A minibinder for the GpW protein

Target, GpW protein: MAYTAADLARIQSAIAKGELEVQYADRKVRYRSIAELREAQTEIVRALDRANPRSRVFRLRHGGKGVR

Starting binder: HLLKDLNSIITLINMIIDYVKKLINDFLEDVKEIVREILNASKEEKEKLIRLLEELIRDSIEEITEVIEQILSVIIEELEKFIEKVKAAQ

Backbone model:
């Protein structure tokens, strides 16, 4: 699934409010707990890291392994 | 309850600042790594690494700018919702 920085801000807003429902650009997701929200936030950060230009440049240089 | 809503927006802004700091720090670490490689490289390899560094800087700044713009749009939405609640309480 492709995430945007706006999606990250939306889940961060839900975490800040203590709400379990997040309205992403293309869907609404209801989570079971705050712990699940935080896990999802971590996954979104990881997805954004994989998509960024720095990762693409280093993947080409390092044969497809992560940047660090 | 309005104070709680405002505190939530402040918390959101702080979480966003932490994320942007992470992006900038990761970028700077990659720059440091390439500079170290340039300092130890042969003349021919230096030229390749300098082009890689230029590309990294250009692409990273563009990405960070786009991230900031997307995040600011969400903050503005949250502030507009908060302002509407303030108006409704009047």
């Amino acid at each position: 699934m492709a995430y945007t920085a706006a999606d990250l801000a939306r889940i961060q807003s839900a975490i800040a409010k203590g709400e379990l429902e997040v309205q992403y650009a293309d869907r609404k997701v209801r989570y079971r707990s705050i712990a699940e929200l935080r896990e999802a936030q971590t996954e979104i950060v990881r997805a954004l890291d994989r998509a960024n230009p720095r990762s693409r440049v280093f993947r080409l240089r390092h044969g497809g392994k992560g940047v660090r | 309850h309005l104070l709680k809503d405002l505190n939530s927006i402040i918390t959101l802004i702080n979480m966003i600042i932490d994320y942007v700091k992470k992006l900038i720090n990761d970028f700077l670490e990659d720059v440091k790594e390439i500079v170290r490689e340039i300092l130890n490289a042969s003349k021919e390899e230096k030229e390749k690494l300098i082009r890689l560094l230029e590309e990294l800087i250009r692409d990273s700044i563009e990405e960070i700018t786009e991230v900031i713009e997307q995040i600011l749009s969400v903050i503005i939405e949250e502030l507009e919702k908060f302002i509407e609640k303030v108006k409704a309480a009047q």

All structures and binding effects described here were predicted by computation rather than measured.

The first trial made the swap E78->L in the binder's second helix, where the glutamate formed a salt bridge with target K17. Our model suggested that this greatly hindered recognition of the target. The leucine only grazed target S13 and K17, the binder shifted, and its Q70 lost a hydrogen bond to the backbone of target A6. The charge pair probably helped hold the helix in register. The starting design remained the running best.

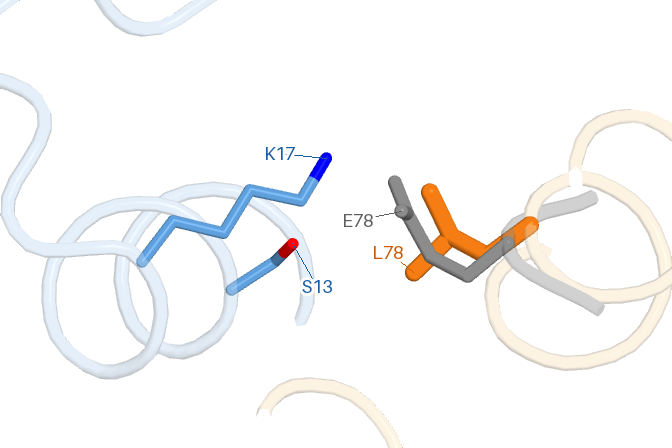
E78->L beside target S13 and K17, with the old side chain gray, the new one orange and target residues blue. Only one of the repeated predictions is pictured each time, with dashes for its possible hydrogen bonds; only those that persist from model to model count as bonds in the text.

The next trial, M15->F/I16->R, altered the first helix. Binder M15 rested against target Q12 and I15, while I16 brushed target A9 and Q12. The pair was flagged as probably far looser than the running best and was dropped. The variant could not be placed reliably on the target. A rigid ring may have fitted poorly where flexible methionine had lain, or arginine may have crowded the interface; the two effects were not separated.

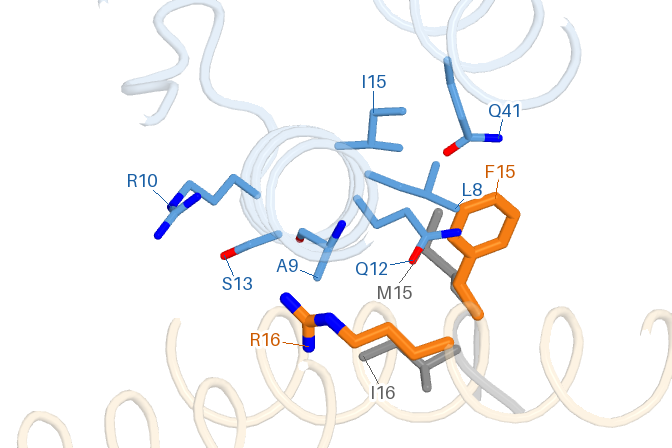
M15->F/I16->R laid onto the earlier design's pose, near target A9, Q12 and I15.

V74->W enlarged a binder valine that nestled against target A6, A9 and R10. With tryptophan present, the binder's hold was predicted to loosen sharply, so valine stayed. No dependable bound arrangement emerged. Alanines let a neighboring helix approach closely, which probably left too little room for an indole ring.

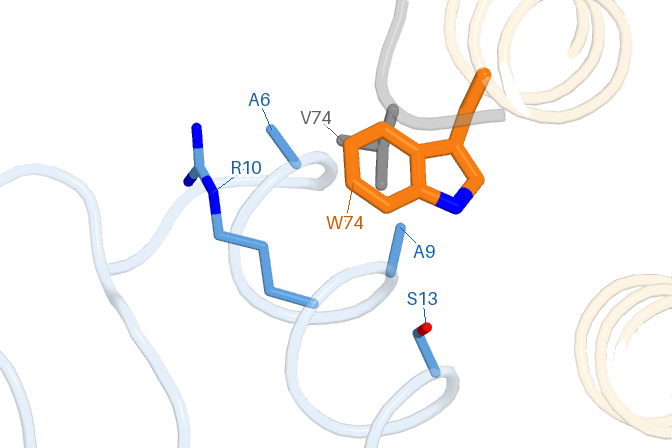
V74->W with target A6, A9, R10 and S13.

F27->H replaced a binder phenylalanine that lightly touched target R54. The computed verdict on binding was steady, and the swap was not kept. The histidine and binder D30 both settled against R54, while binder K22 lost its salt bridge to target D49. These changes may have offset one another or simply mattered little.

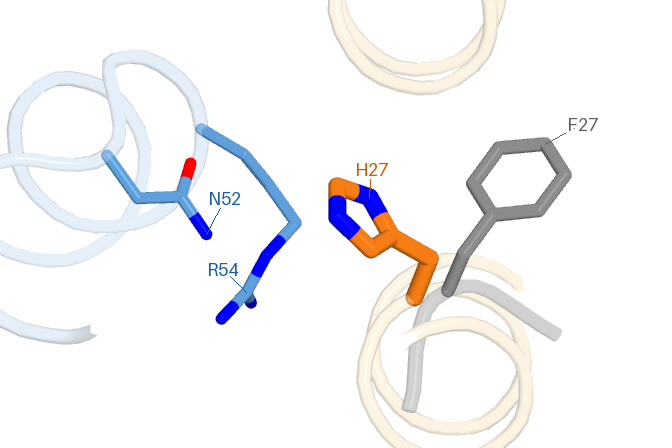
F27->H with target N52 and R54.

S60->N changed another binder residue at the fringe of target R54. Modelling suggested no real effect on recognition, and serine was retained. Asparagine lay more closely against R54, but binder D30 lost its salt bridge to target R68, an exchange that apparently brought no net benefit.

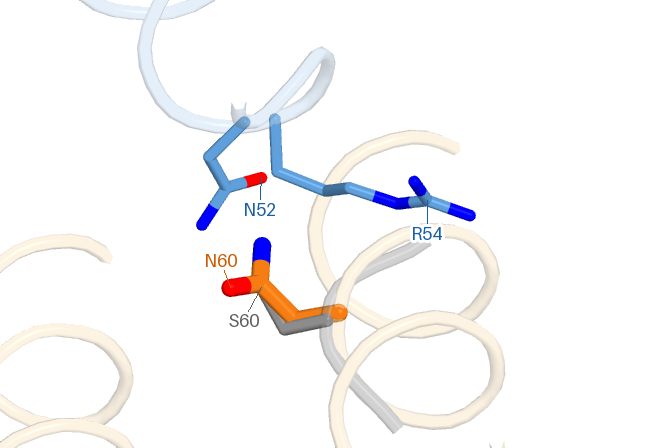
S60->N with target N52 and R54.

L12->Q/I16->N put amides in place of two aliphatic side chains. Binder L12 had lain against target Q12 and S13, and I16 had skimmed target A9 and Q12. The variant was flagged as probably looser than the running best and was set aside. The new glutamine formed hydrogen bonds to target S13 and the backbone of A9, and the asparagine to target Q12, while binder I71 lost contact with target A5. Polar groups must shed water to enter an interface, and these bonds may not have repaid that cost.

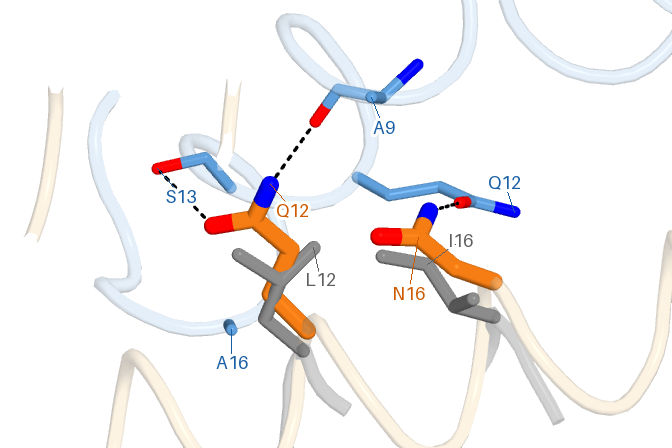
L12->Q/I16->N with target A9, Q12, S13 and A16.

I71->M exchanged a second-helix isoleucine that leaned on target A5. With methionine in place, the hold was predicted to tighten, and this variant became the running best. Methionine kept the contact with A5 and also reached target L8 and A9. Its longer, unbranched chain probably covered nonpolar surface that isoleucine could not reach.

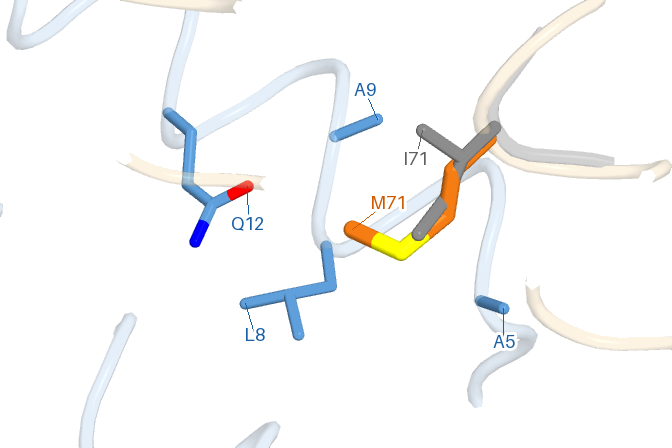
I71->M with target A5, L8, A9 and Q12.

Y19->S removed a first-helix ring that, in the new running best, lay against target L8 and V45. The predicted verdict was worsened binding, so tyrosine stayed. Serine made a hydrogen bond to target Q12, which seemed a poor substitute for a broad aromatic contact with hydrophobic side chains.

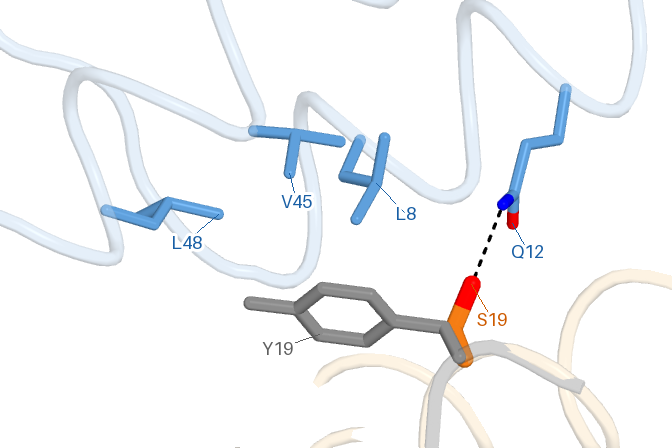
Y19->S with target L8, Q12, V45 and L48.

E55->D shortened a binder glutamate that rested on target V57. The model suggested that recognition was essentially unaffected, and the swap was not adopted. Aspartate made no lasting contact with the target, implying that the original contact had contributed little.

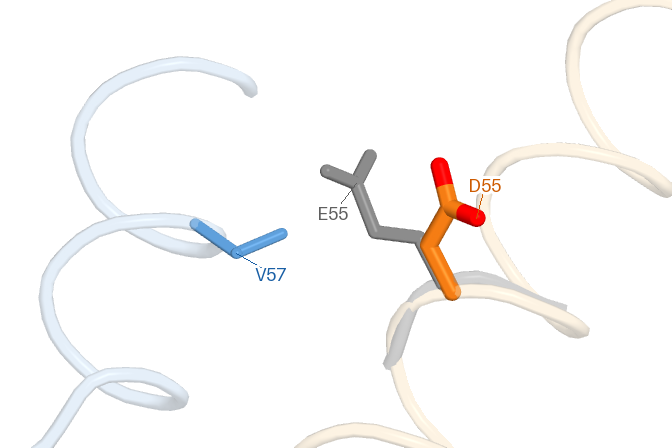
E55->D with target V57.

F27->I/L52->K changed both binder helices. F27 now lay against target R54, and L52 against target V57 and R61. The pair was flagged as probably indistinguishable from the running best, which stood. Isoleucine still met R54, whereas lysine found no stable partner. Binder E63 gained a salt bridge to R54 and binder K22 a contact with target V45, perhaps compensating for the missing leucine.

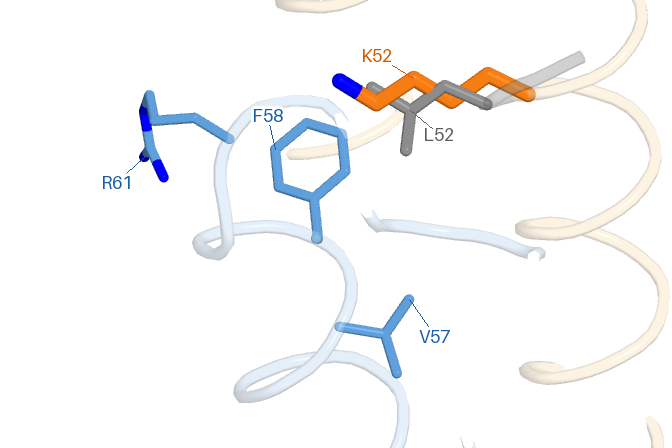
L52->K with target V57, F58 and R61.

L56->D introduced an acid where a binder leucine touched target R54. With aspartate present, the hold was expected to stay about the same, and leucine was kept. Aspartate lay against R54 without forming a salt bridge, and binder S60 gained a hydrogen bond to that arginine. Merely placing an opposite charge nearby did not seem to be enough.

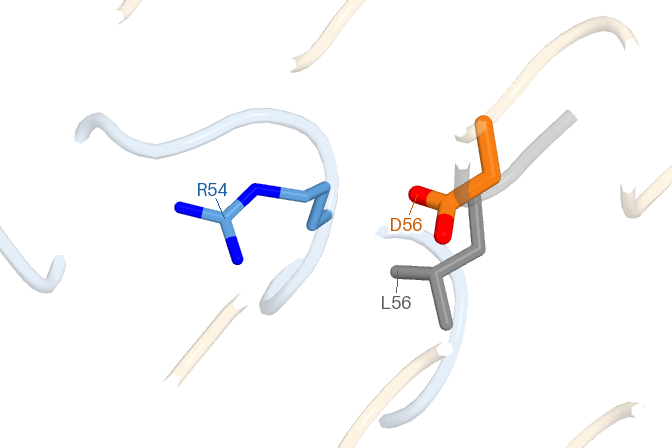
L56->D with target R54.

E77->W put a large ring at a binder position that just reached target R10. The modelled verdict was steady binding, and the running best was unchanged. Tryptophan made no persistent target contact, although binder I16 gained a contact with target A9 and binder E78 a hydrogen bond to target S13. Unlike position 74, this site probably faced enough solvent to accommodate bulk without using it.

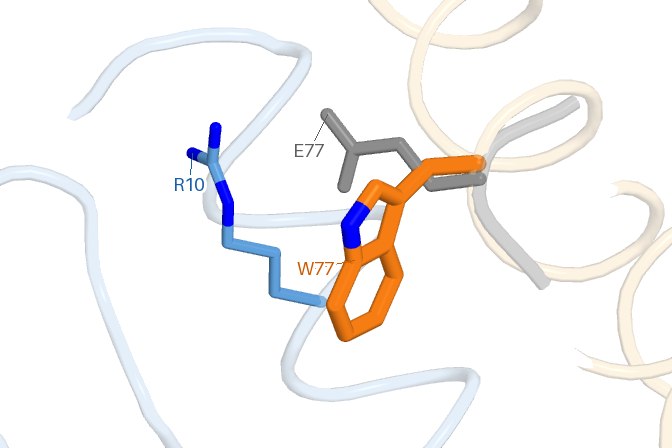
E77->W with target R10.

E63->F replaced a second-helix glutamate lying against target N52 and P53. Our model suggested that the swap enhanced recognition, and it joined M71 in the running best. Phenylalanine kept both contacts and added target A51. Elsewhere, binder Y19 reached target L48 and binder D59 formed a salt bridge with target R56. Alanine and proline offer nonpolar surface, which probably suited an aromatic ring better than a carboxylate.

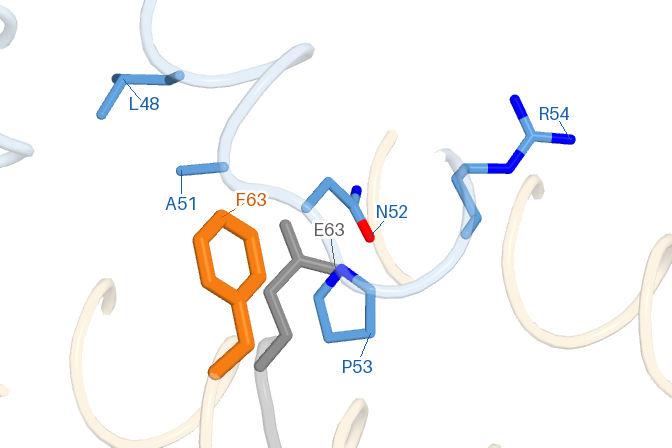
E63->F with target A51, N52, P53 and their neighbors.

T11->I/I34->M altered widely separated sites on the first helix. Binder T11 sat against target A16, while I34 only grazed target V57. The pair was flagged as probably tighter than the running best, and both swaps were carried forward. Isoleucine kept the A16 contact, and methionine extended across target V57 and R61. A better nonpolar match to alanine, a longer reach, or both could have been responsible, since neither swap was tried alone.

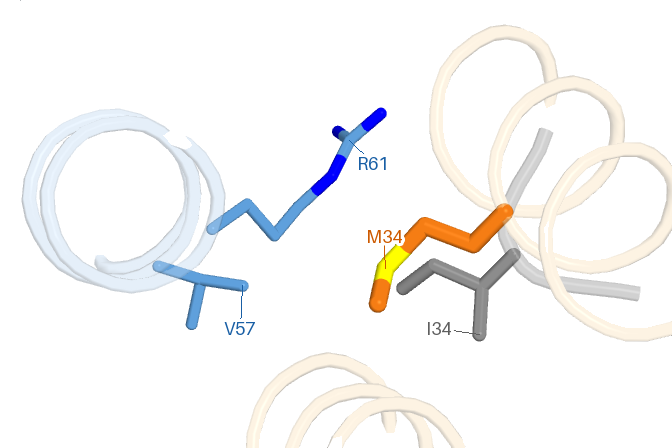
I34->M with target V57 and R61.

D26->R/L56->F reversed one charge and added a ring. Binder D26 had formed a salt bridge with target R54, and L56 had rested on target R54 and V57. With both swaps present, the hold was predicted to loosen greatly, and neither was kept. The new arginine paired with target D49 while still touching R54, and phenylalanine added target P53. However, the binder shifted, separating its M34 from target R61 and its L52 from target L60. A positive charge beside R54, the larger ring, or both may have displaced it.

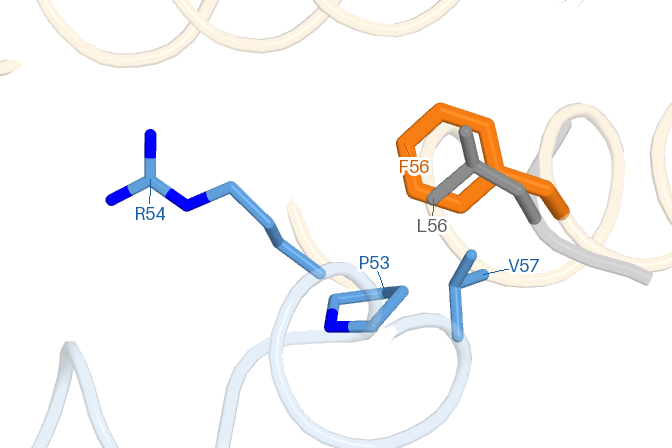
L56->F with target P53, R54 and V57.

M34->Q/M71->A replaced both recently acquired methionines. Binder M34 had covered target V57 and R61, and M71 had spanned target A5, L8 and A9. The computed verdict was worsened binding, so the methionines stayed. Glutamine made a hydrogen bond to R61, and alanine scarcely reached A9. Binder E33 and L52 also lost contacts with R61, as did binder L56 with target R54. Reduced nonpolar contact was the likely cause, though the share of each swap was unknown.

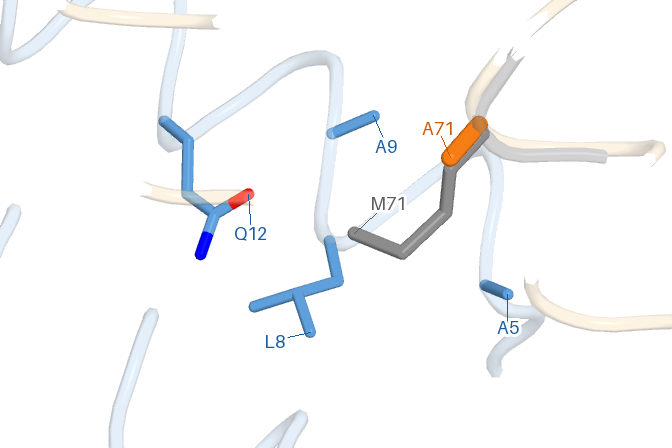
M71->A with target A5, L8, A9 and Q12.

K22->G removed a binder side chain that by then only brushed target D49. The model suggested little effect on recognition, and lysine was retained. Glycine had no regular target contact; binder Y19 gained one with target V45, and binder D26 lost its salt bridge to target R54. That bridge therefore seemed dispensable, and its loss alone was unlikely to explain the result of D26->R/L56->F.

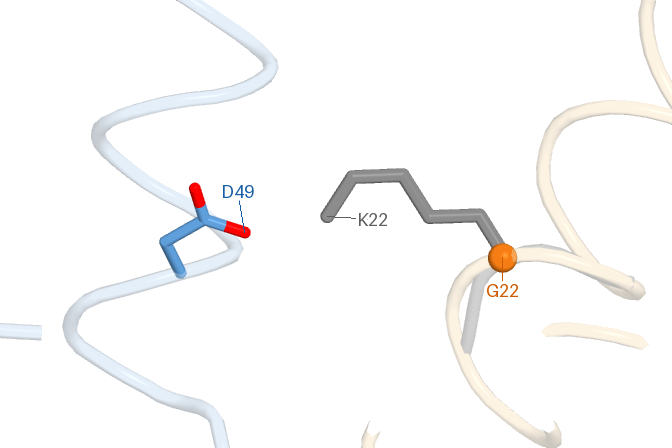
K22->G with target D49.

The best design overall carried T11->I/I34->M/E63->F/I71->M. It was predicted to bind far better than the start, with a confidently modelled interface.

Final binder: HLLKDLNSIIILINMIIDYVKKLINDFLEDVKEMVREILNASKEEKEKLIRLLEELIRDSIEFITEVIEQMLSVIIEELEKFIEKVKAAQ

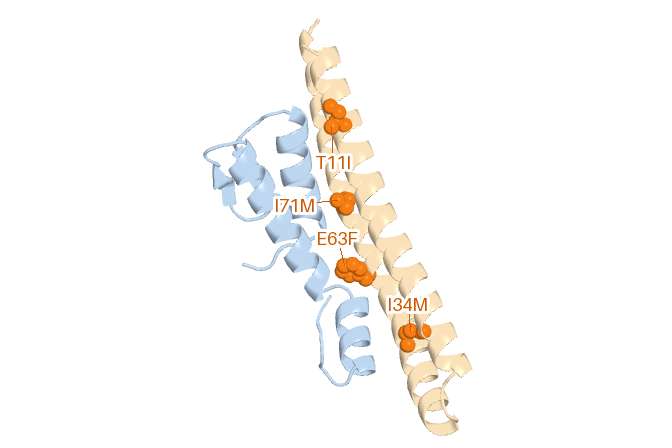
The final complex, with the target pale blue, the binder pale orange and side chains that differ from the start as orange spheres.

The predictions favored a binder with nonpolar side chains sized to the target's helical surfaces. On the binder's second helix, this meant compact valine at 74 against target A6 and A9, flexible methionine at 71 across target A5, L8 and A9, and an aromatic ring at 63 over target A51 to P53. On the first helix, it meant tyrosine at 19 against target L8 and L48, along with binder I11, L12, M15 and M34, although the evidence for those four came only from paired swaps. Acidic residues complemented the target's positive charges, most clearly binder E78 opposite target K17, with others facing target R54, R56, R61 and R68. Binder positions 22, 27, 52, 55, 60 and 77 tolerated the swaps tried without gain.

The predictions disfavored a bulky ring at binder position 74, loss of the acid at 78 and a small polar residue at 19. They also went against paired swaps that introduced arginine and phenylalanine together, or that traded nonpolar contact for hydrogen bonds.